# Nanobody design against a DUF4258 domain-containing protein

The target is a DUF4258 domain-containing protein from Candidatus Woykebacteria.

Target sequence: MLNYILREIIFRNHVSDKIDIFKELGWDISFNQIKNTVNNPDLTGKTKQNQPTAITFLNQKHILRVVYEIRNDIIEVITIHISRKGRYGT

Starting nanobody, numbered sequentially along the chain: QVQLVESGGGVVQTGDSLMLSCTVSGHISNDNEAGWFRQTPRKQREFVAAIRWRNNEEIYGNSVKGRFTVSRDNAKNMVYLRMNSLKPEDTAVYFCAVGRTVDGYAIEESDYDYWGQGTQVTVSS

Predicted starting complex, target first:
Amino acid sequence: MLNYILREIIFRNHVSDKIDIFKELGWDISFNQIKNTVNNPDLTGKTKQNQPTAITFLNQKHILRVVYEIRNDIIEVITIHISRKGRYGT
Amino acid sequence: QVQLVESGGGVVQTGDSLMLSCTVSGHISNDNEAGWFRQTPRKQREFVAAIRWRNNEEIYGNSVKGRFTVSRDNAKNMVYLRMNSLKPEDTAVYFCAVGRTVDGYAIEESDYDYWGQGTQVTVSS
């Protein structure tokens, strides 16, 4: 039964590109941080395409949002976003 | 100017389902987000769920994930909260709220401008 507590998490190639873009913008996001967000989110959600999302707070003003899907007990991370927490973005 | 009226609250048993409705008087545009909060006595309002008008994205608090669904009906100008697998911990006054966002996610009480009066949900053990 331990195998059902944590699913294997894989990443679409696009995710490494997003990490690099965010690093250029001053955000140090790791694959482990993304995995932790999926496994233990602060908030969850769904996109218009019914893809599950996981959200964690990065700081007082920003969140990390992870879009993923589940297939055959494997989680595939589709993309990530850094978004503003609160009603106004900058 | 937006006015909100919640309905559908009541007393139910653990494990039951309940659907709350929120009638919105006024226009909801793509730069709006509609949400649900809940409050027990002596606690701050807790974020439950929200739906973004721009892209129909749903957002849920961790305490309700997998059990609650937020939805909308544009023709009727309604927002809904379907609550499944209810627990005594879900007992609270539930508030419908509407706010405006630009690029951010409205997930805190201060992000919302318009509030309903609230509807009581009581879940018996």

All structures and binding effects here are computed by a prediction model, so they are plausible estimates rather than measurements.

## Variant 1

The starting binder cannot be placed reliably on the target. What does Asn30Ser, in its CDR1 loop, do?

Result: Predicted binding is essentially unchanged. Ser30 makes no consistent target contact, and the starting design remains the running best.

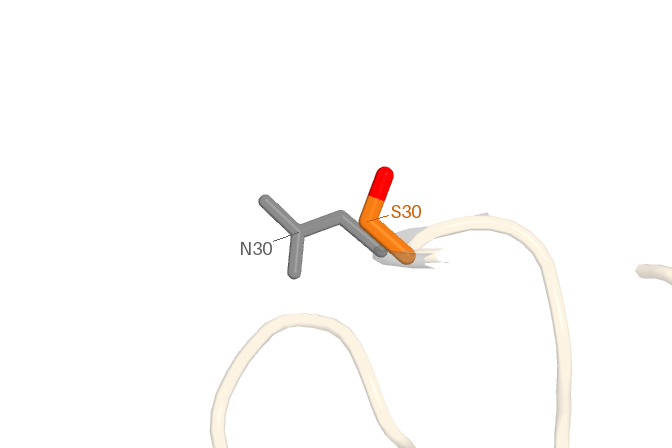
Asn30Ser, with no target residue near enough to draw; close-ups show old side chains gray, new ones orange and target residues blue. These views use one predicted model apiece and draw its polar contacts as dashes; the text counts only contacts that most of the models share.

## Variant 2

Binder Glu57, in CDR2, has no dependable contacts in the starting model. How does Glu57Tyr fare?

Result: It is predicted to weaken binding and is dropped. The placement stays uncertain, so contacts cannot explain why.

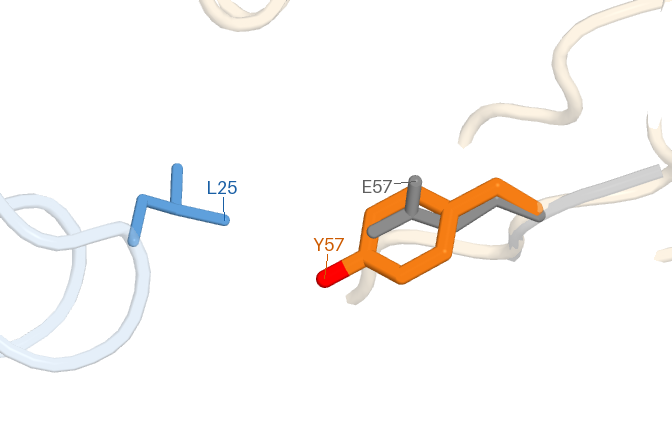
Glu57Tyr near target Leu25, with the old binder overlaid on the new pose.

## Variant 3

Neither binder Ile28 (CDR1) nor Asn56 (CDR2) has an established partner. What happens with Ile28Thr and Asn56Asp together?

Result: The variant is predicted to bind much more tightly and becomes the running best. The binder now has a defined position, with Asp56 grazing target Lys48 and Thr28 making no lasting contact. Attraction between aspartate and lysine may help, but the two replacements are not tested separately.

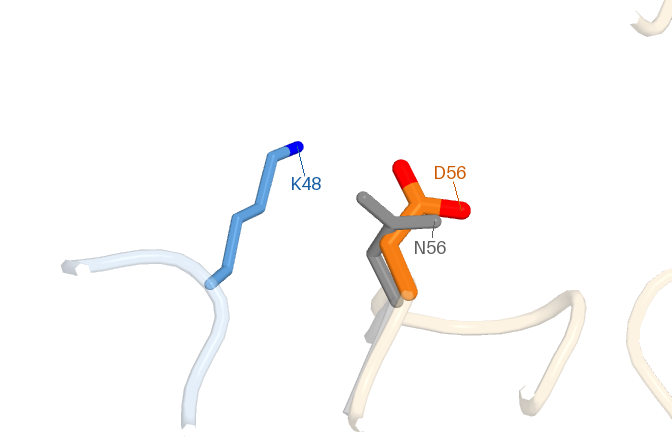
Asn56Asp beside target Lys48.

## Variant 4

Binder Asn55 and Asp56 brush target Lys48, while Asp111 in CDR3 rests against target Gly86 and hydrogen-bonds through its backbone to Arg87. What follows from Asn55Trp, Asp56Ser and Asp111Tyr?

Result: Predicted binding is greatly reduced, and the set is discarded. The binder's position becomes uncertain. Losing two negative charges near basic residues could be responsible, as could the added bulk.

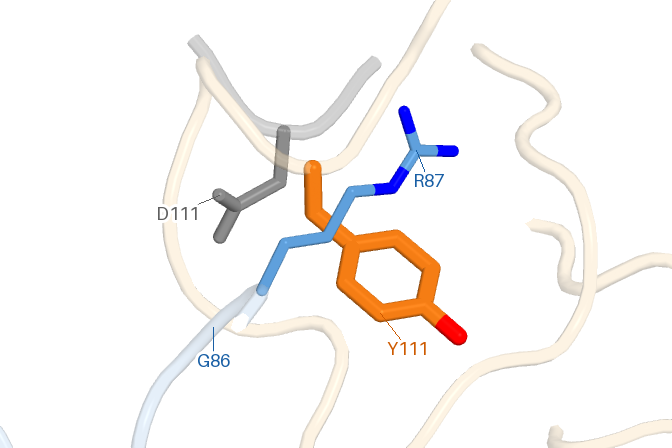
Asp111Tyr with target Gly86 and Arg87.

## Variant 5

Binder Tyr105, in CDR3, lies against target Ile63, Arg65 and Ser83. It hydrogen-bonds to Arg65 and pairs its backbone with those of Arg84 and Gly86. What is the effect of Tyr105Phe, which removes only the hydroxyl?

Result: Predicted binding is weaker, so tyrosine stays. Phenylalanine preserves the packing and backbone pairing but loses the bond to Arg65, suggesting that the hydroxyl matters. Binder Asp111 also loses its bond to target Arg87.

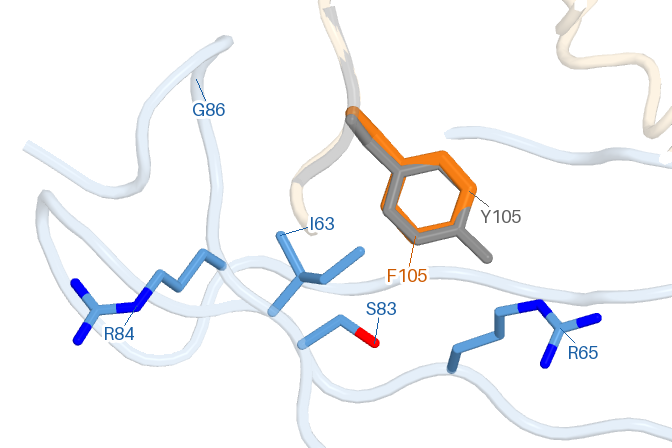
Tyr105Phe among target Ile63, Arg65, Ser83, Arg84 and Gly86.

## Variant 6

Binder Glu58, in CDR2, sits against Lys46 on a target strand, and their backbones are hydrogen-bonded. How does Glu58Trp compare with the running best?

Result: The replacement is predicted to be very damaging and is not kept. No reliable arrangement emerges. A large, uncharged ring probably suits this lysine neighbour poorly.

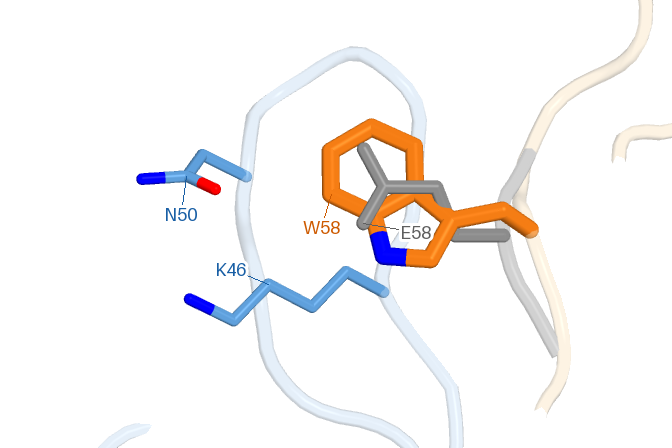
Glu58Trp with target Lys46 and Asn50.

## Variant 7

What about Glu58Gln, which keeps the size of the binder residue facing target Lys46 but removes its charge?

Result: Predicted binding is reduced, and glutamate stays. Gln58 retains both the packing and the backbone bond, and binder Tyr60 gains contact with target Gly45. Since both neutral replacements fare worse, the negative charge probably contributes.

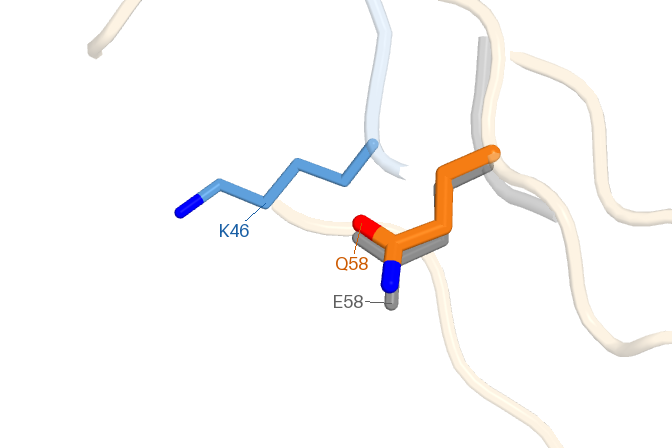
Glu58Gln beside target Lys46.

## Variant 8

In the running best, binder Glu57 forms a salt bridge with target Arg65. What does Glu57Trp do?

Result: This variant is predicted to bind far more weakly and is set aside. The model no longer settles on a placement. Tryptophan cannot form the salt bridge, and the earlier tyrosine result also fits a preference for an acid over an aromatic ring.

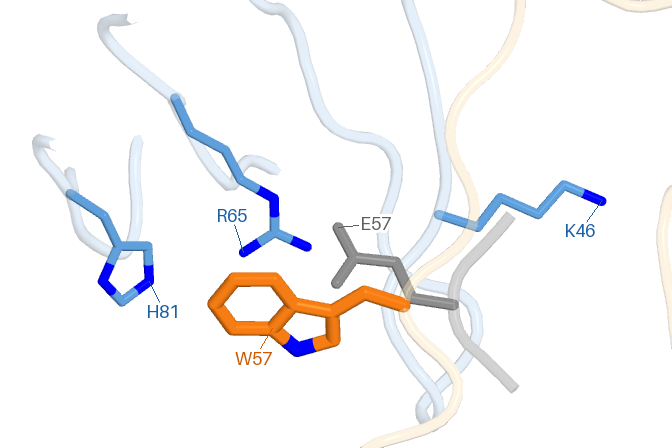
Glu57Trp with target Lys46, Arg65 and His81.

## Variant 9

Binder Asp103, in CDR3, lies against target Gly89. How does Asp103Gln fare?

Result: It is predicted to be tolerated but brings no gain, so the running best stands. Gln103 leans on target Tyr88 instead, and binder Val102 loses its backbone pairing with target Arg87. A charge at 103 seems dispensable in this design.

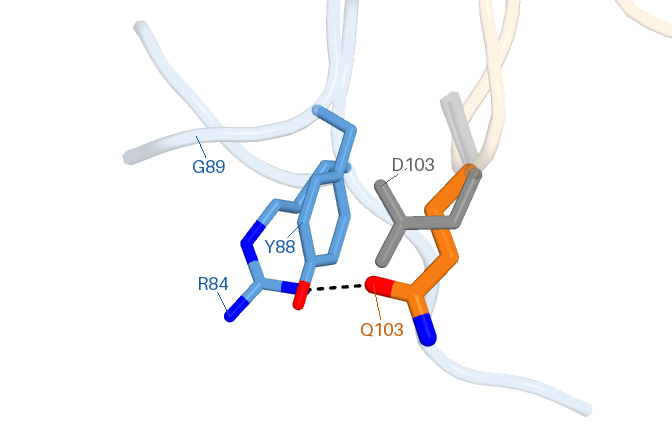
Asp103Gln with target Arg84, Tyr88 and Gly89.

## Variant 10

Binder Asp56 makes only glancing contact with target Lys48. What happens with Asp56Leu?

Result: The replacement is predicted to weaken binding and is dropped. Leu56 finds no consistent partner. Charges attract without close packing, which may explain why the aspartate matters despite its light contact.

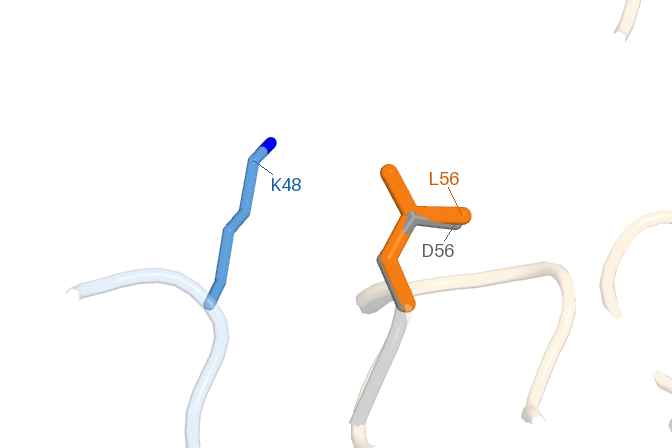
Asp56Leu near target Lys48.

## Variant 11

Binder Glu58 pairs with target Lys46, Tyr105 sits against target Ile63, Arg65 and Ser83, and Ser110 in CDR3 grazes target Arg87. What do Glu58Trp, Tyr105Leu and Ser110Thr do together?

Result: Predicted binding is far weaker, and none is kept. The complex becomes uncertain. Glu58Trp alone has a similarly large effect, so little can be inferred about the other two.

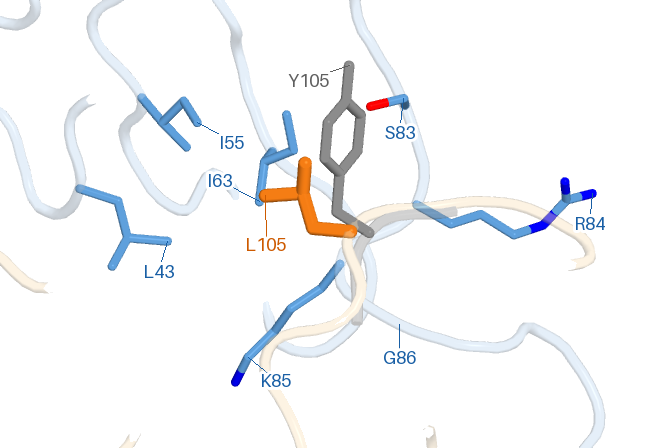
Tyr105Leu with surrounding target residues, including Ile63, Ser83, Arg84 and Gly86.

## Variant 12

Binder Asp56 is near target Lys48, Thr101 in CDR3 rests on target Arg87, and Asp111 contacts target Gly86 and Arg87. How do Asp56Trp, Thr101Glu and Asp111Phe fare?

Result: The combination is predicted to be highly damaging and is discarded. The binder has no dependable placement. As in variant 4, the acids at 56 and 111 disappear together, a plausible cause that cannot be separated from the other changes.

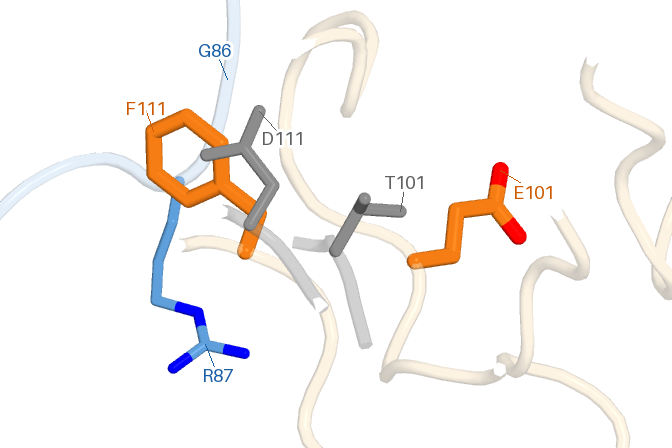
Asp111Phe and Thr101Glu with target Gly86 and Arg87.

## Variant 13

Binder Arg52, in CDR2, has no persistent contact with the target. What is the effect of Arg52Ile?

Result: It is predicted to strengthen binding and joins the running best. Ile52 has no persistent contact either, and binder Asp111 loses its bond to target Arg87, so contacts do not explain the gain. Removing a positive charge may ease repulsion from this basic target surface.

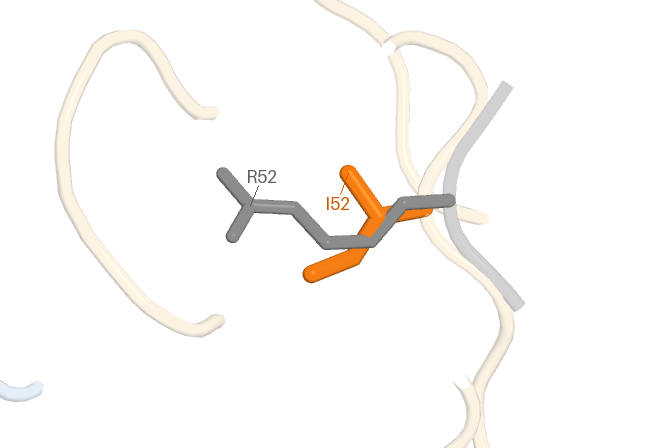
Arg52Ile, with no target residue close enough to show.

## Variant 14

Binder Trp53 in CDR2 has no regular target partner, while in CDR3 Arg100 brushes target Arg87 and Thr101 lies against it. What follows from Trp53Tyr, Arg100Thr and Thr101Asn?

Result: Predicted binding is improved, and all three enter the running best. Tyr53 still lacks a partner, but the backbones of Thr100 and Asn101 both hydrogen-bond to Arg87. Binder Asp56 now presses against target Lys48 and forms a salt bridge, and binder Glu57 gains a hydrogen bond to target Thr53. Relief of arginine–arginine repulsion may contribute, though no replacement can be credited alone.

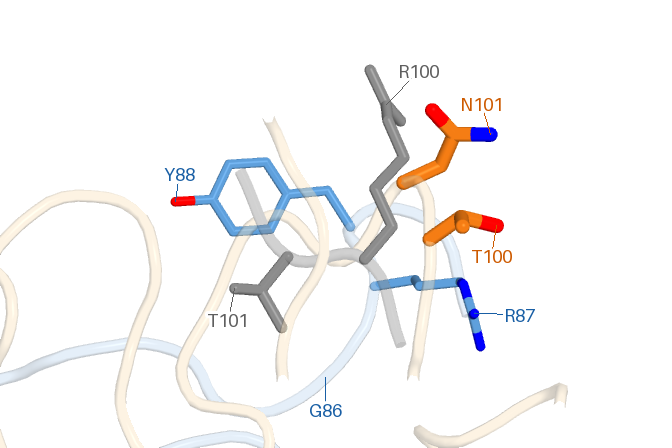
Arg100Thr and Thr101Asn with target Gly86, Arg87 and Tyr88.

## Variant 15

The backbone of binder Asn101 now bonds to target Arg87. What does Asn101Ser do?

Result: The variant is predicted to bind more weakly, so asparagine stays. Ser101 only skims Arg87. In CDR2, Glu57 loses its bond to target Thr53 and its packing against Arg65, and Ile59 parts from target Ile55. Asparagine may hold CDR3 in a shape that seats the whole binder better.

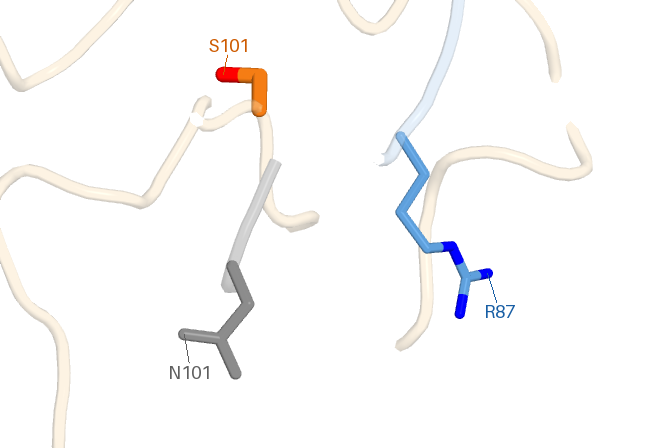
Asn101Ser near target Arg87, with the old binder overlaid on the new pose.

## Variant 16

Binder Asp31, in CDR1, makes no sustained target contact. How does Asp31Val fare?

Result: Predicted binding is weaker, and the replacement is dropped. Val31 makes no sustained contact either. Binder Asp103 gains contact with target Arg87, but the Asp56–Lys48 and Glu57–Thr53 links between binder and target disappear. The effect is probably indirect, through loop shape or overall charge.

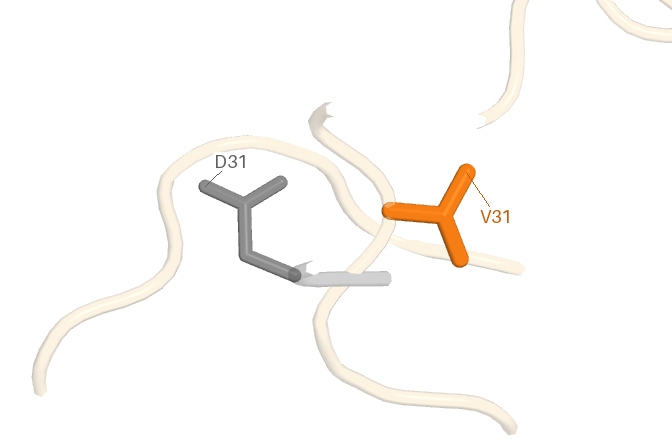
Asp31Val, with no target residue close enough to show.

## Variant 17

Binder Asn32 in CDR1 has no fixed target partner, and Asn101 bonds to target Arg87. What happens with Asn32Glu and Asn101Ser?

Result: The pair is predicted to weaken binding sharply and is not kept. Neither new residue holds a target contact, and binder Asp56, Glu57 and Ile59 lose interactions with target Lys48, Thr53 and Ile55, respectively. The drop exceeds that for Asn101Ser alone, suggesting that Glu32 adds a cost despite its negative charge.

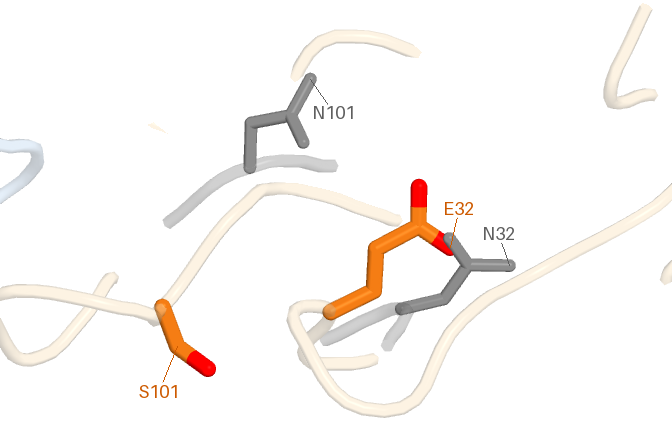
Asn101Ser and Asn32Glu, with the old binder overlaid on the new pose and no target residue near enough to draw.

## The final design

Variant 14 is the best overall, carrying Ile28Thr, Arg52Ile, Trp53Tyr, Asn56Asp, Arg100Thr and Thr101Asn. It is predicted to bind far more tightly than the start, with a confidently modelled interface.

Final sequence: QVQLVESGGGVVQTGDSLMLSCTVSGHTSNDNEAGWFRQTPRKQREFVAAIIYRNDEEIYGNSVKGRFTVSRDNAKNMVYLRMNSLKPEDTAVYFCAVGTNVDGYAIEESDYDYWGQGTQVTVSS

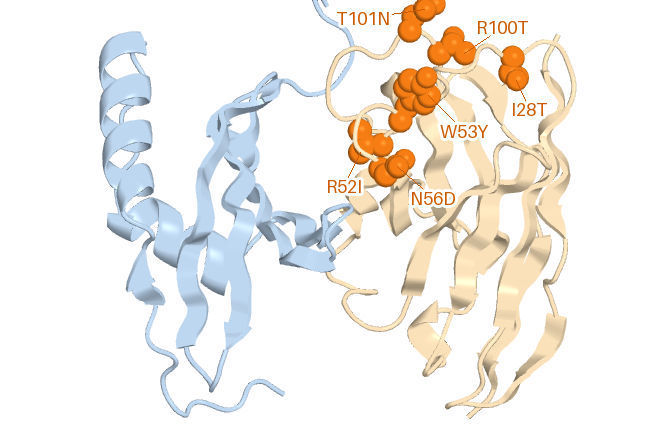
The final complex, with the target pale blue, the binder pale orange and side chains that differ from the start as orange spheres.

## What this target wants from a binder

The predictions favor acids in CDR2 facing the target's basic residues: binder Asp56 with Lys48, Glu57 with Arg65, and Glu58 with Lys46. In CDR3 they favor Tyr105, whose ring and hydroxyl both engage the target, and Asn101 over serine. Binder Thr100, Asn101, Ser110 and Asp111 surround target Arg87 with backbone hydrogen bonds, while position 103 appears more forgiving.

Other modelled contacts are untested by replacement. Binder Glu108 and Asp113 form salt bridges with target Lys85 and Arg87. Binder Phe47, Ile59 and Ile107 cover a hydrophobic patch formed by target Leu43, Ile55 and Phe57.

The predictions argue against aromatic or other neutral replacements for the CDR2 acids, against arginine at binder position 52, and possibly against it at 100. They also favor keeping binder Asp31 and Asn32, which seem to matter without direct contact. Negative charge looks most useful where it has a specific partner.